Side-chain substitutions in a minibinder against single-stranded DNA-binding protein

The target was single-stranded DNA-binding protein from Actinomycetota.

Target sequence: MATRETSIPEPGPFDCNLGVLVGELSSDPRPLDLESGSVLLRYEVTVRDGDTTDTVPVVRFDPTASEASLRAGARVAVVGRVRRRFFSAGGATVSRTEVVADHVVSVRNRKRVARLLGSTLIRLEAAAG

Starting binder sequence: MRIRVTVDVPEDGVAVHTADYENDDDDDVWLMLAVARRGDRVRALILYDVNGDDFRLRLLEIPNAEFDGDRVTLTFELD

All structures and binding outcomes described here were computed, and none was measured.

Trial 1. The starting binder, which served as the template, was changed by Val35→Ile and Leu45→Thr. What followed for predicted binding was severe impairment. Leu45, on the binder's fourth strand, had rested against Leu117, Thr120 and Leu121 of a target helix, whereas Val35 only grazed Leu121. The variant could not be placed reliably on the target. A shorter, polar threonine probably covered this hydrophobic patch poorly, although neither substitution was tested alone.

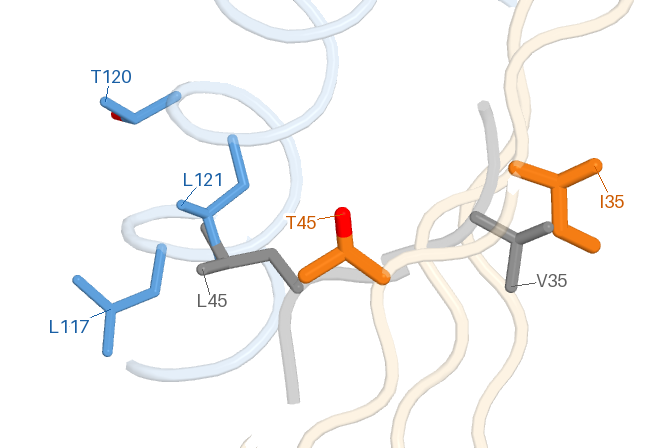
Leu45→Thr and Val35→Ile beside target Leu117, Thr120 and Leu121, with old side chains gray, new ones orange and target residues blue. Throughout, dashed lines are the polar contacts of just the one model drawn; the description keeps to bonds found in a majority of the models.

Trial 2. Modeling suggested that, upon Ala15→Lys and His17→Phe, the binder lost affinity for the target. Both original residues, on the second strand, had brushed the target's N-terminal segment, and neither replacement kept a steady contact. Elsewhere, binder Arg58 gained a salt bridge to target Asp49, but binder Arg38 lost its salt bridge and hydrogen bond to target Glu125, perhaps the costlier change.

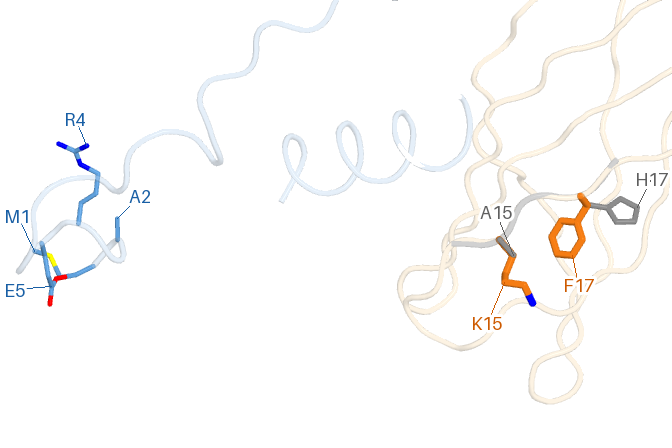
Ala15→Lys and His17→Phe near target Met1, Ala2, Arg4 and Glu5.

Trial 3. Scoring Met32→Ala suggested better binding to the target. On the third strand, methionine had touched target Arg110, Val113, Ala114 and Leu117, while alanine reached only Val113 and Ala114. However, binder Val14, Thr18 and Trp30 gained contacts with target Gly118, Arg110 and Val107, respectively, although a backbone hydrogen bond to target Arg75 disappeared. Removing bulk may have let the sheet settle more snugly against the helix. This variant became the template.

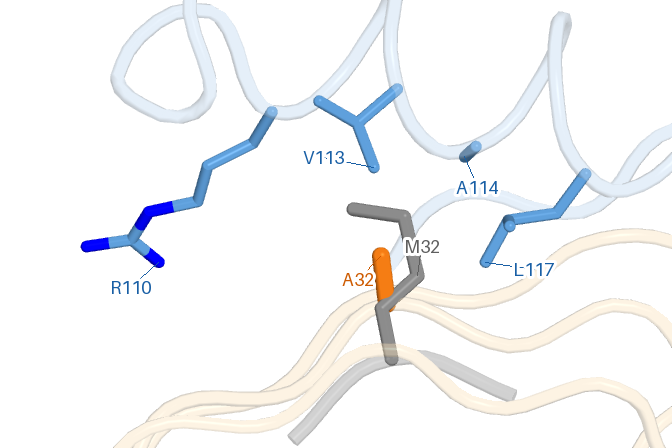
Met32→Ala facing target Arg110, Val113, Ala114 and Leu117.

Trial 4. The template was changed by Arg43→Gln and Arg56→Glu, and the predicted consequence was impaired binding. Arg43, on the fourth strand, had formed a salt bridge with target Glu125, which neutral glutamine merely skimmed. Backbone hydrogen bonds from binder Asp12 and Val14 to target Ile8 and Thr6 also vanished. Position 56 had no steady target contact in either form, making the lost salt bridge the likelier cause.

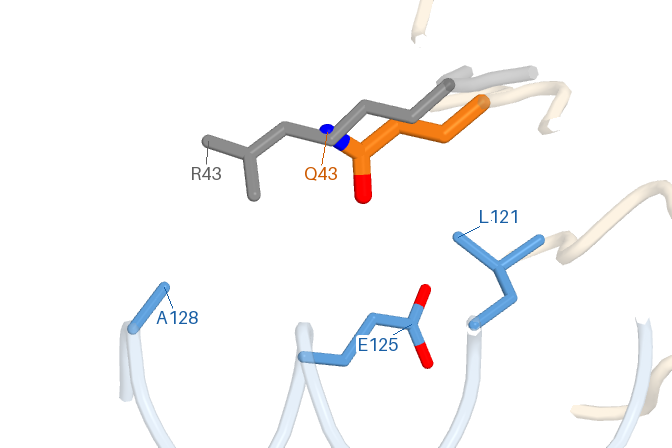
Arg43→Gln near target Leu121, Glu125 and Ala128.

Trial 5. Modeling suggested that, upon Ala34→Asn and Leu45→Ile, the binder lost much of its affinity. Both original side chains had lain against target Leu117 and Leu121, and the variant yielded no trustworthy binding arrangement. Asparagine may have been too large and polar for this nonpolar surface, and isoleucine branches closer to the backbone than leucine does. Their effects could not be separated.

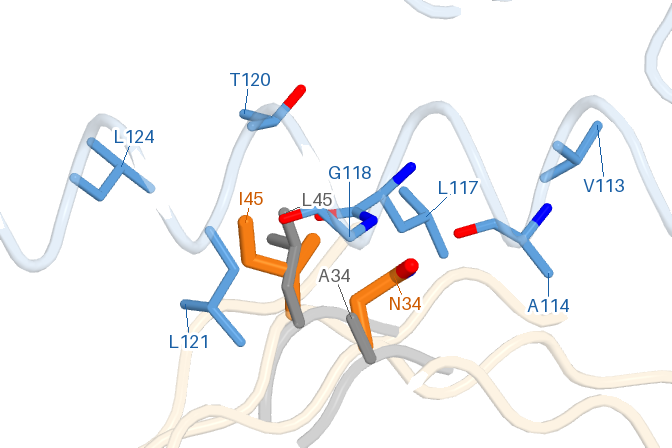
Ala34→Asn and Leu45→Ile, overlaid on the template's pose, near target Leu117, Thr120 and Leu121.

Trial 6. Scoring Ala36→Ser suggested essentially unchanged binding. Serine kept this third-strand position's contacts with target Leu121 and Glu125 and added a hydrogen bond to Glu125. That bond may only have repaid the cost of taking the hydroxyl out of water. The template kept its alanine.

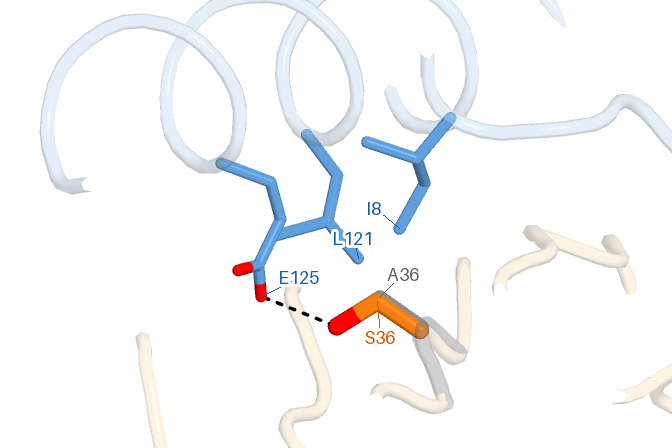
Ala36→Ser beside target Ile8, Leu121 and Glu125.

Trial 7. The binder was changed by Ala32→Gln. What followed in the prediction was weaker binding. Glutamine hydrogen-bonded to the backbone of target Arg110 and stayed against Val113, but no longer touched Ala114. Despite some new contacts elsewhere, those that Val14 and Trp30 had gained in trial 3 disappeared. Like methionine, glutamine seemed too long for this spot.

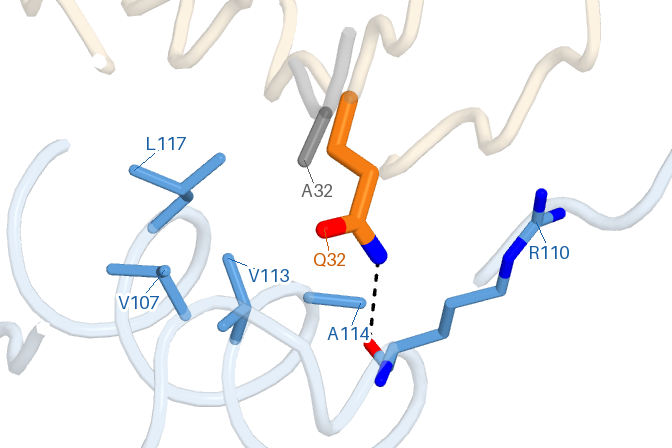
Ala32→Gln near target Arg110, Val113 and Ala114.

Trial 8. Modeling suggested that, upon Arg43→Phe, affinity fell sharply. The aromatic ring could not replace the salt bridge to target Glu125 and made only glancing contact with that residue and Leu121. The binder shifted on the target and again lost its backbone hydrogen bonds to Thr6 and Ile8. This single substitution supported the idea that the charge pair helped hold the wider interface in place.

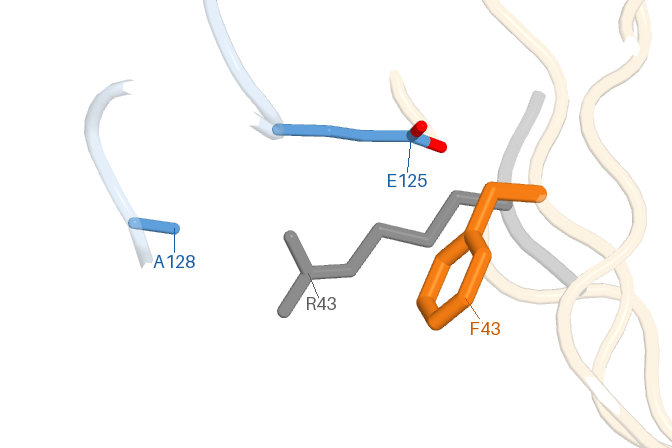
Arg43→Phe near target Glu125 and Ala128.

Trial 9. Scoring Ala32→Ser with Arg56→His suggested little change in binding, and the template stayed as it was. Serine hydrogen-bonded to the backbone of target Arg110, as glutamine had, but preserved the contacts with both Val113 and Ala114. Position 56 remained out of steady contact, and Arg110 switched its salt bridge from binder Asp20 to binder Asp49. Small size appeared to matter more than polarity at position 32.

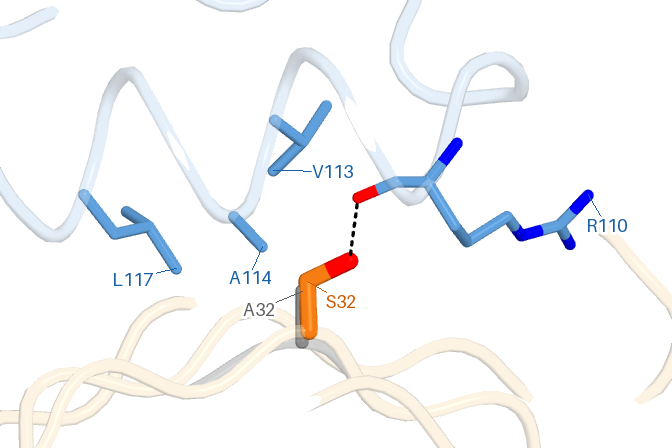
Ala32→Ser facing target Arg110, Val113, Ala114 and Leu117.

Trial 10. The template was changed by Arg43→Ile, which impaired predicted binding. Isoleucine only grazed target Leu121 and offered no charge to Glu125. Once more, binder Asp12 and Val14 lost their backbone pairing with the target. Polar, aromatic and aliphatic replacements had now given the same pattern, pointing to a need for positive charge here.

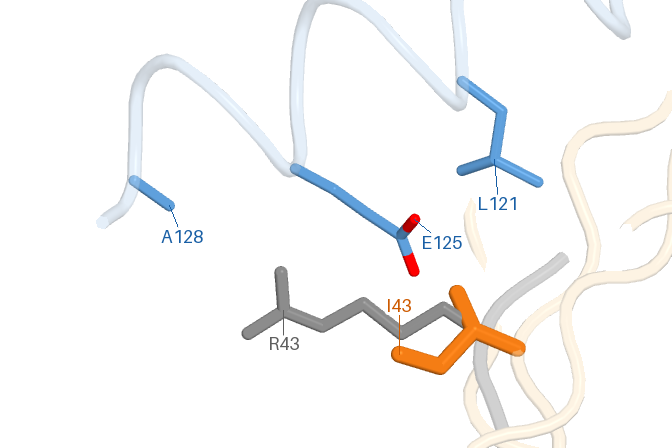
Arg43→Ile near target Leu121, Glu125 and Ala128.

Trial 11. Modeling suggested that, upon Ile46→Leu and Leu59→Met, the binder lost a great deal of affinity. Position 46 gave up a faint contact with target Leu117, while position 59, already brushing Leu121, also brushed Glu125. These small differences did not explain so large a drop. The three contacts gained in trial 3 were lost as others formed, so altered packing within the binder may have reshaped its binding face.

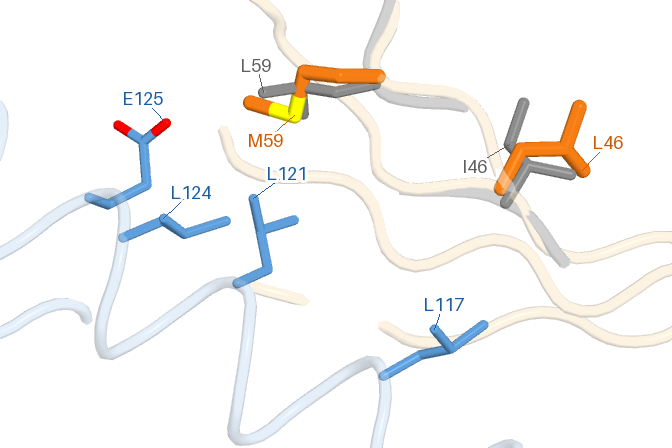
Leu59→Met and Ile46→Leu with target Leu117, Leu121, Leu124 and Glu125.

Trial 12. Scoring Met1→Pro with Leu33→Met suggested better binding. Binder residue 1 had no steady target contact before or after. On the third strand, Leu33 had lightly touched target Leu117, and methionine lightly touched Ala114 as well. Binder Ala32 gained contact with target Arg110, and binder Asp54 formed a salt bridge with target Arg75. The benefit seemed indirect and could not be assigned to either substitution. Both entered the template.

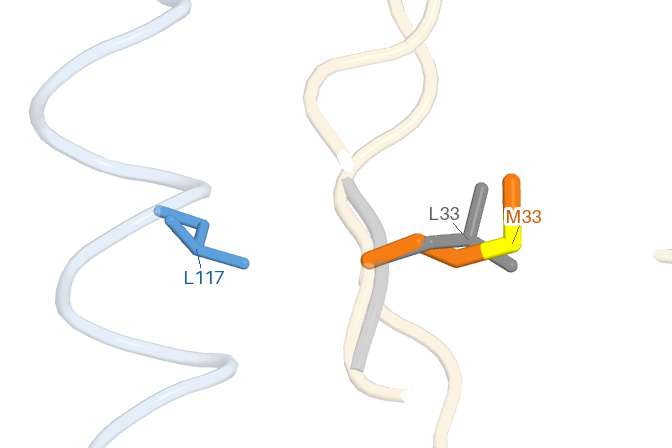
Leu33→Met near target Leu117.

Trial 13. The binder was changed by Ala36→Asp and Leu45→Ile. What followed for modeled binding was a large loss. Aspartate still touched target Leu121 but put a negative charge close to Glu125, while isoleucine kept Leu117 and Leu121 but lost Thr120. Binder Asp12 and Val14 also let go of target Ile8. Since neutral serine had been tolerated at position 36, repulsion was a plausible cause, though isoleucine may have contributed.

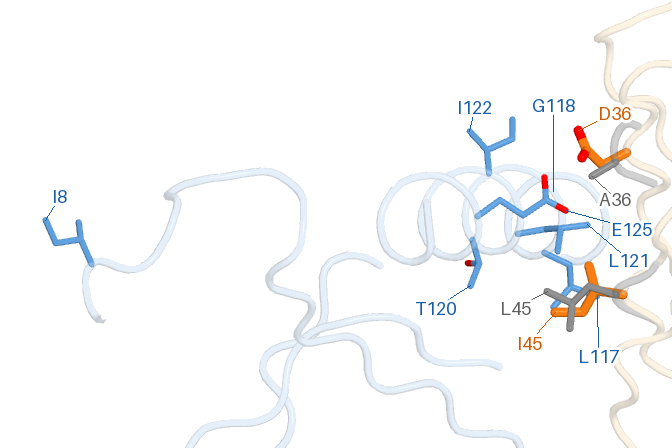
Leu45→Ile and Ala36→Asp near target Leu117, Thr120, Leu121 and Glu125.

Trial 14. Modeling suggested that, upon Ala15→Ser, the binder retained its affinity for the target. Both side chains lay against target Glu5, and the hydroxyl added no new interaction. This second-strand position apparently accepted either small residue, and the template kept alanine.

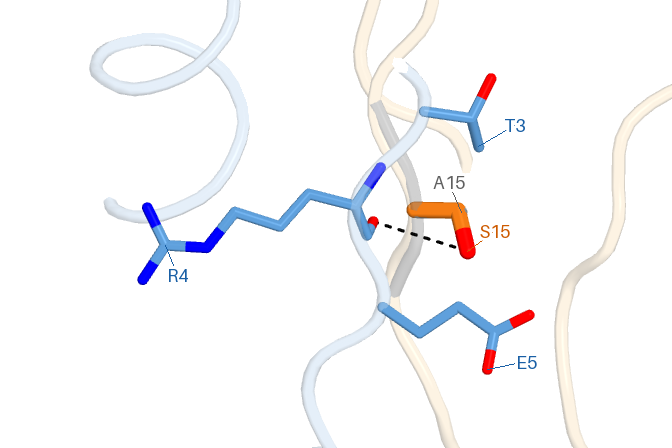
Ala15→Ser beside target Thr3, Arg4 and Glu5.

Trial 15. Scoring Trp30→Lys with Ala34→Ile suggested far poorer binding. Trp30 had leaned on target Arg110, and Ala34 on Leu117 and Leu121, but the variant had no dependable placement. Lysine may have been repelled by Arg110, or isoleucine may have crowded the helix. Crowding would also fit the result with asparagine at position 34 in trial 5.

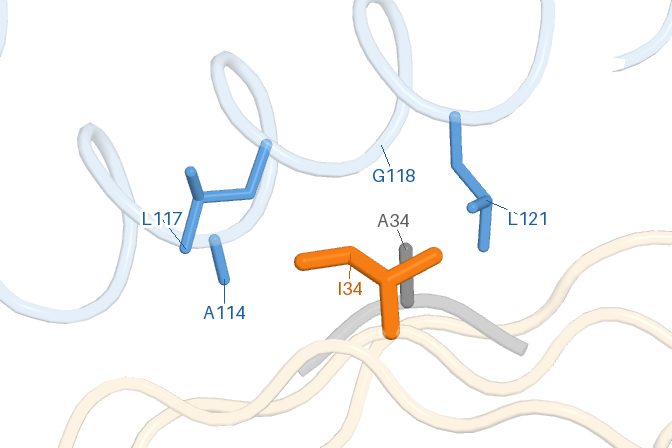
Ala34→Ile facing target Ala114, Leu117, Gly118 and Leu121.

Trial 16. The template was changed by Val7→Thr, with no net effect on predicted binding. Neither side chain at this first-strand position made steady contact with the target, so a replacement of similar shape had little to gain or disturb. It was not carried forward.

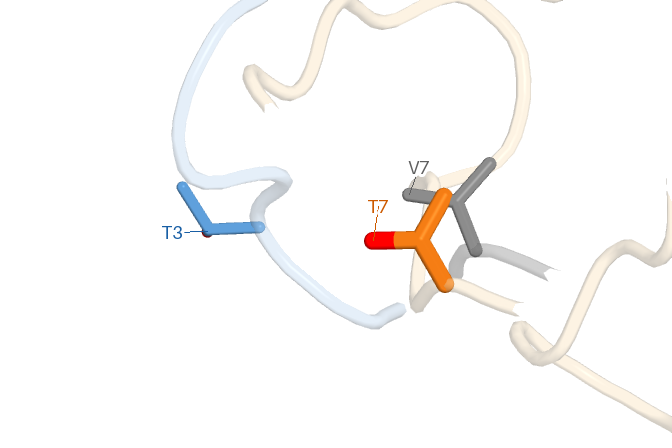
Val7→Thr with target Thr3.

Trial 17. Modeling suggested that, upon Ala36→Phe and Leu45→Trp, affinity dropped steeply. The original residues had both touched target Leu121, with Ala36 also meeting Glu125 and Leu45 meeting Leu117 and Thr120. No credible complex emerged for the variant. Two large rings probably overfilled the space between sheet and helix, however well their hydrophobicity suited it.

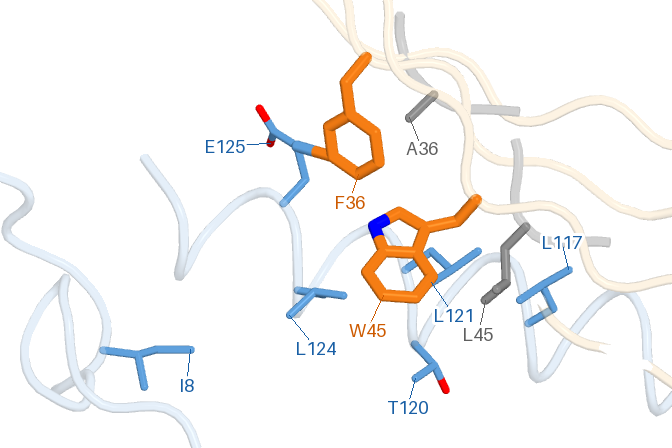
Leu45→Trp and Ala36→Phe near target Leu117, Thr120, Leu121 and Glu125.

Trial 18. Scoring Trp30→Thr suggested about the same binding, and the template retained tryptophan. Threonine still rested against target Arg110. Binder Ala32 lost its contact with that arginine, while the backbone of binder Phe55 gained a hydrogen bond to target Arg75. A large aromatic side chain therefore seemed dispensable at position 30.

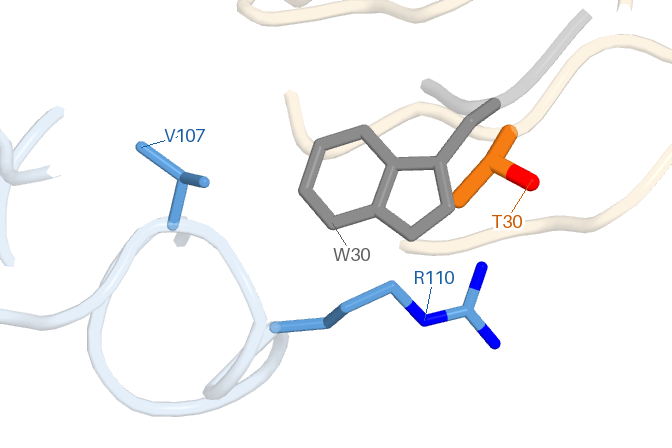
Trp30→Thr near target Val107 and Arg110.

Trial 19. The binder was changed by Ile46→Arg. What followed for predicted binding was severe impairment. Isoleucine had scarcely reached target Leu117, and arginine made no steady contact. Binder Phe55 gained contact with target Arg75, but binder Leu47 lost target Val22, and Ala19 and Ala32 lost target Arg110. Because strand side chains alternate direction, Ile46 probably pointed away from the target and supported the fold, which could also explain trial 11.

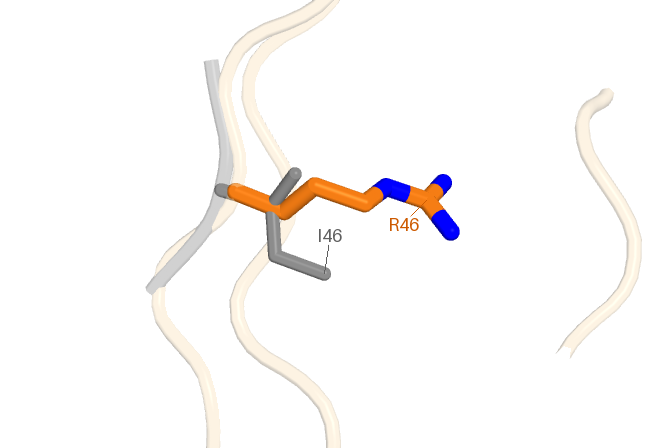
Ile46→Arg, with no target residue close enough to be drawn.

The best design was the template from trial 12, carrying Met1→Pro, Met32→Ala and Leu33→Met. It was predicted to bind far better than the starting binder, with a confidently modeled interface.

Final binder sequence: PRIRVTVDVPEDGVAVHTADYENDDDDDVWLAMAVARRGDRVRALILYDVNGDDFRLRLLEIPNAEFDGDRVTLTFELD

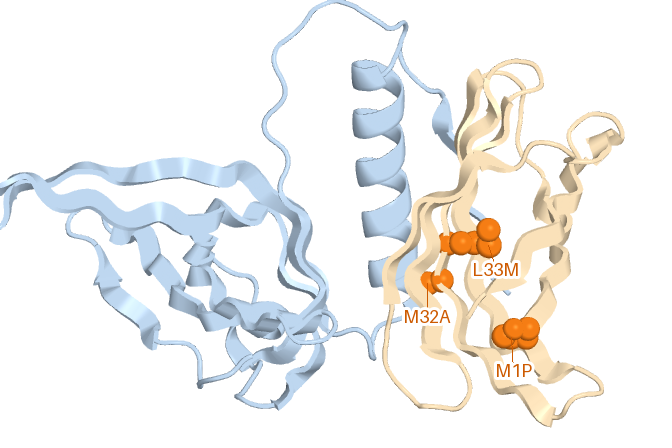
The final complex, with the target pale blue, the binder pale orange and side chains that differ from the start shown as orange spheres.

For this target, the predictions favor a sheet that lies closely against the helix running from Arg110 to Glu125. Binder positions 32, 34 and 36 face that helix and favor small side chains: alanine suited all three, and serine was tolerated at 32 and 36. Leucine at 45 covered target Leu117, Thr120 and Leu121. Every variant altering 34 or 45 fared far worse, though each carried a second substitution. Binder Leu47, Phe55 and Leu57 extended the hydrophobic contact toward target Val22 and Val107.

Around this patch, the predictions favor complementary charges, most clearly arginine at 43, which joined binder Arg38 and Arg41 in pairing with target Glu125. Binder Asp20 and Asp54 met target Arg110 and Arg75, while the backbones of binder Asp12 and Val14 paired with target Ile8 and Thr6. The models argue against bulk at the small positions, negative charge beside Glu125, uncharged residues at 43 and replacing Ile46. An added hydrogen bond alone did not improve predicted binding.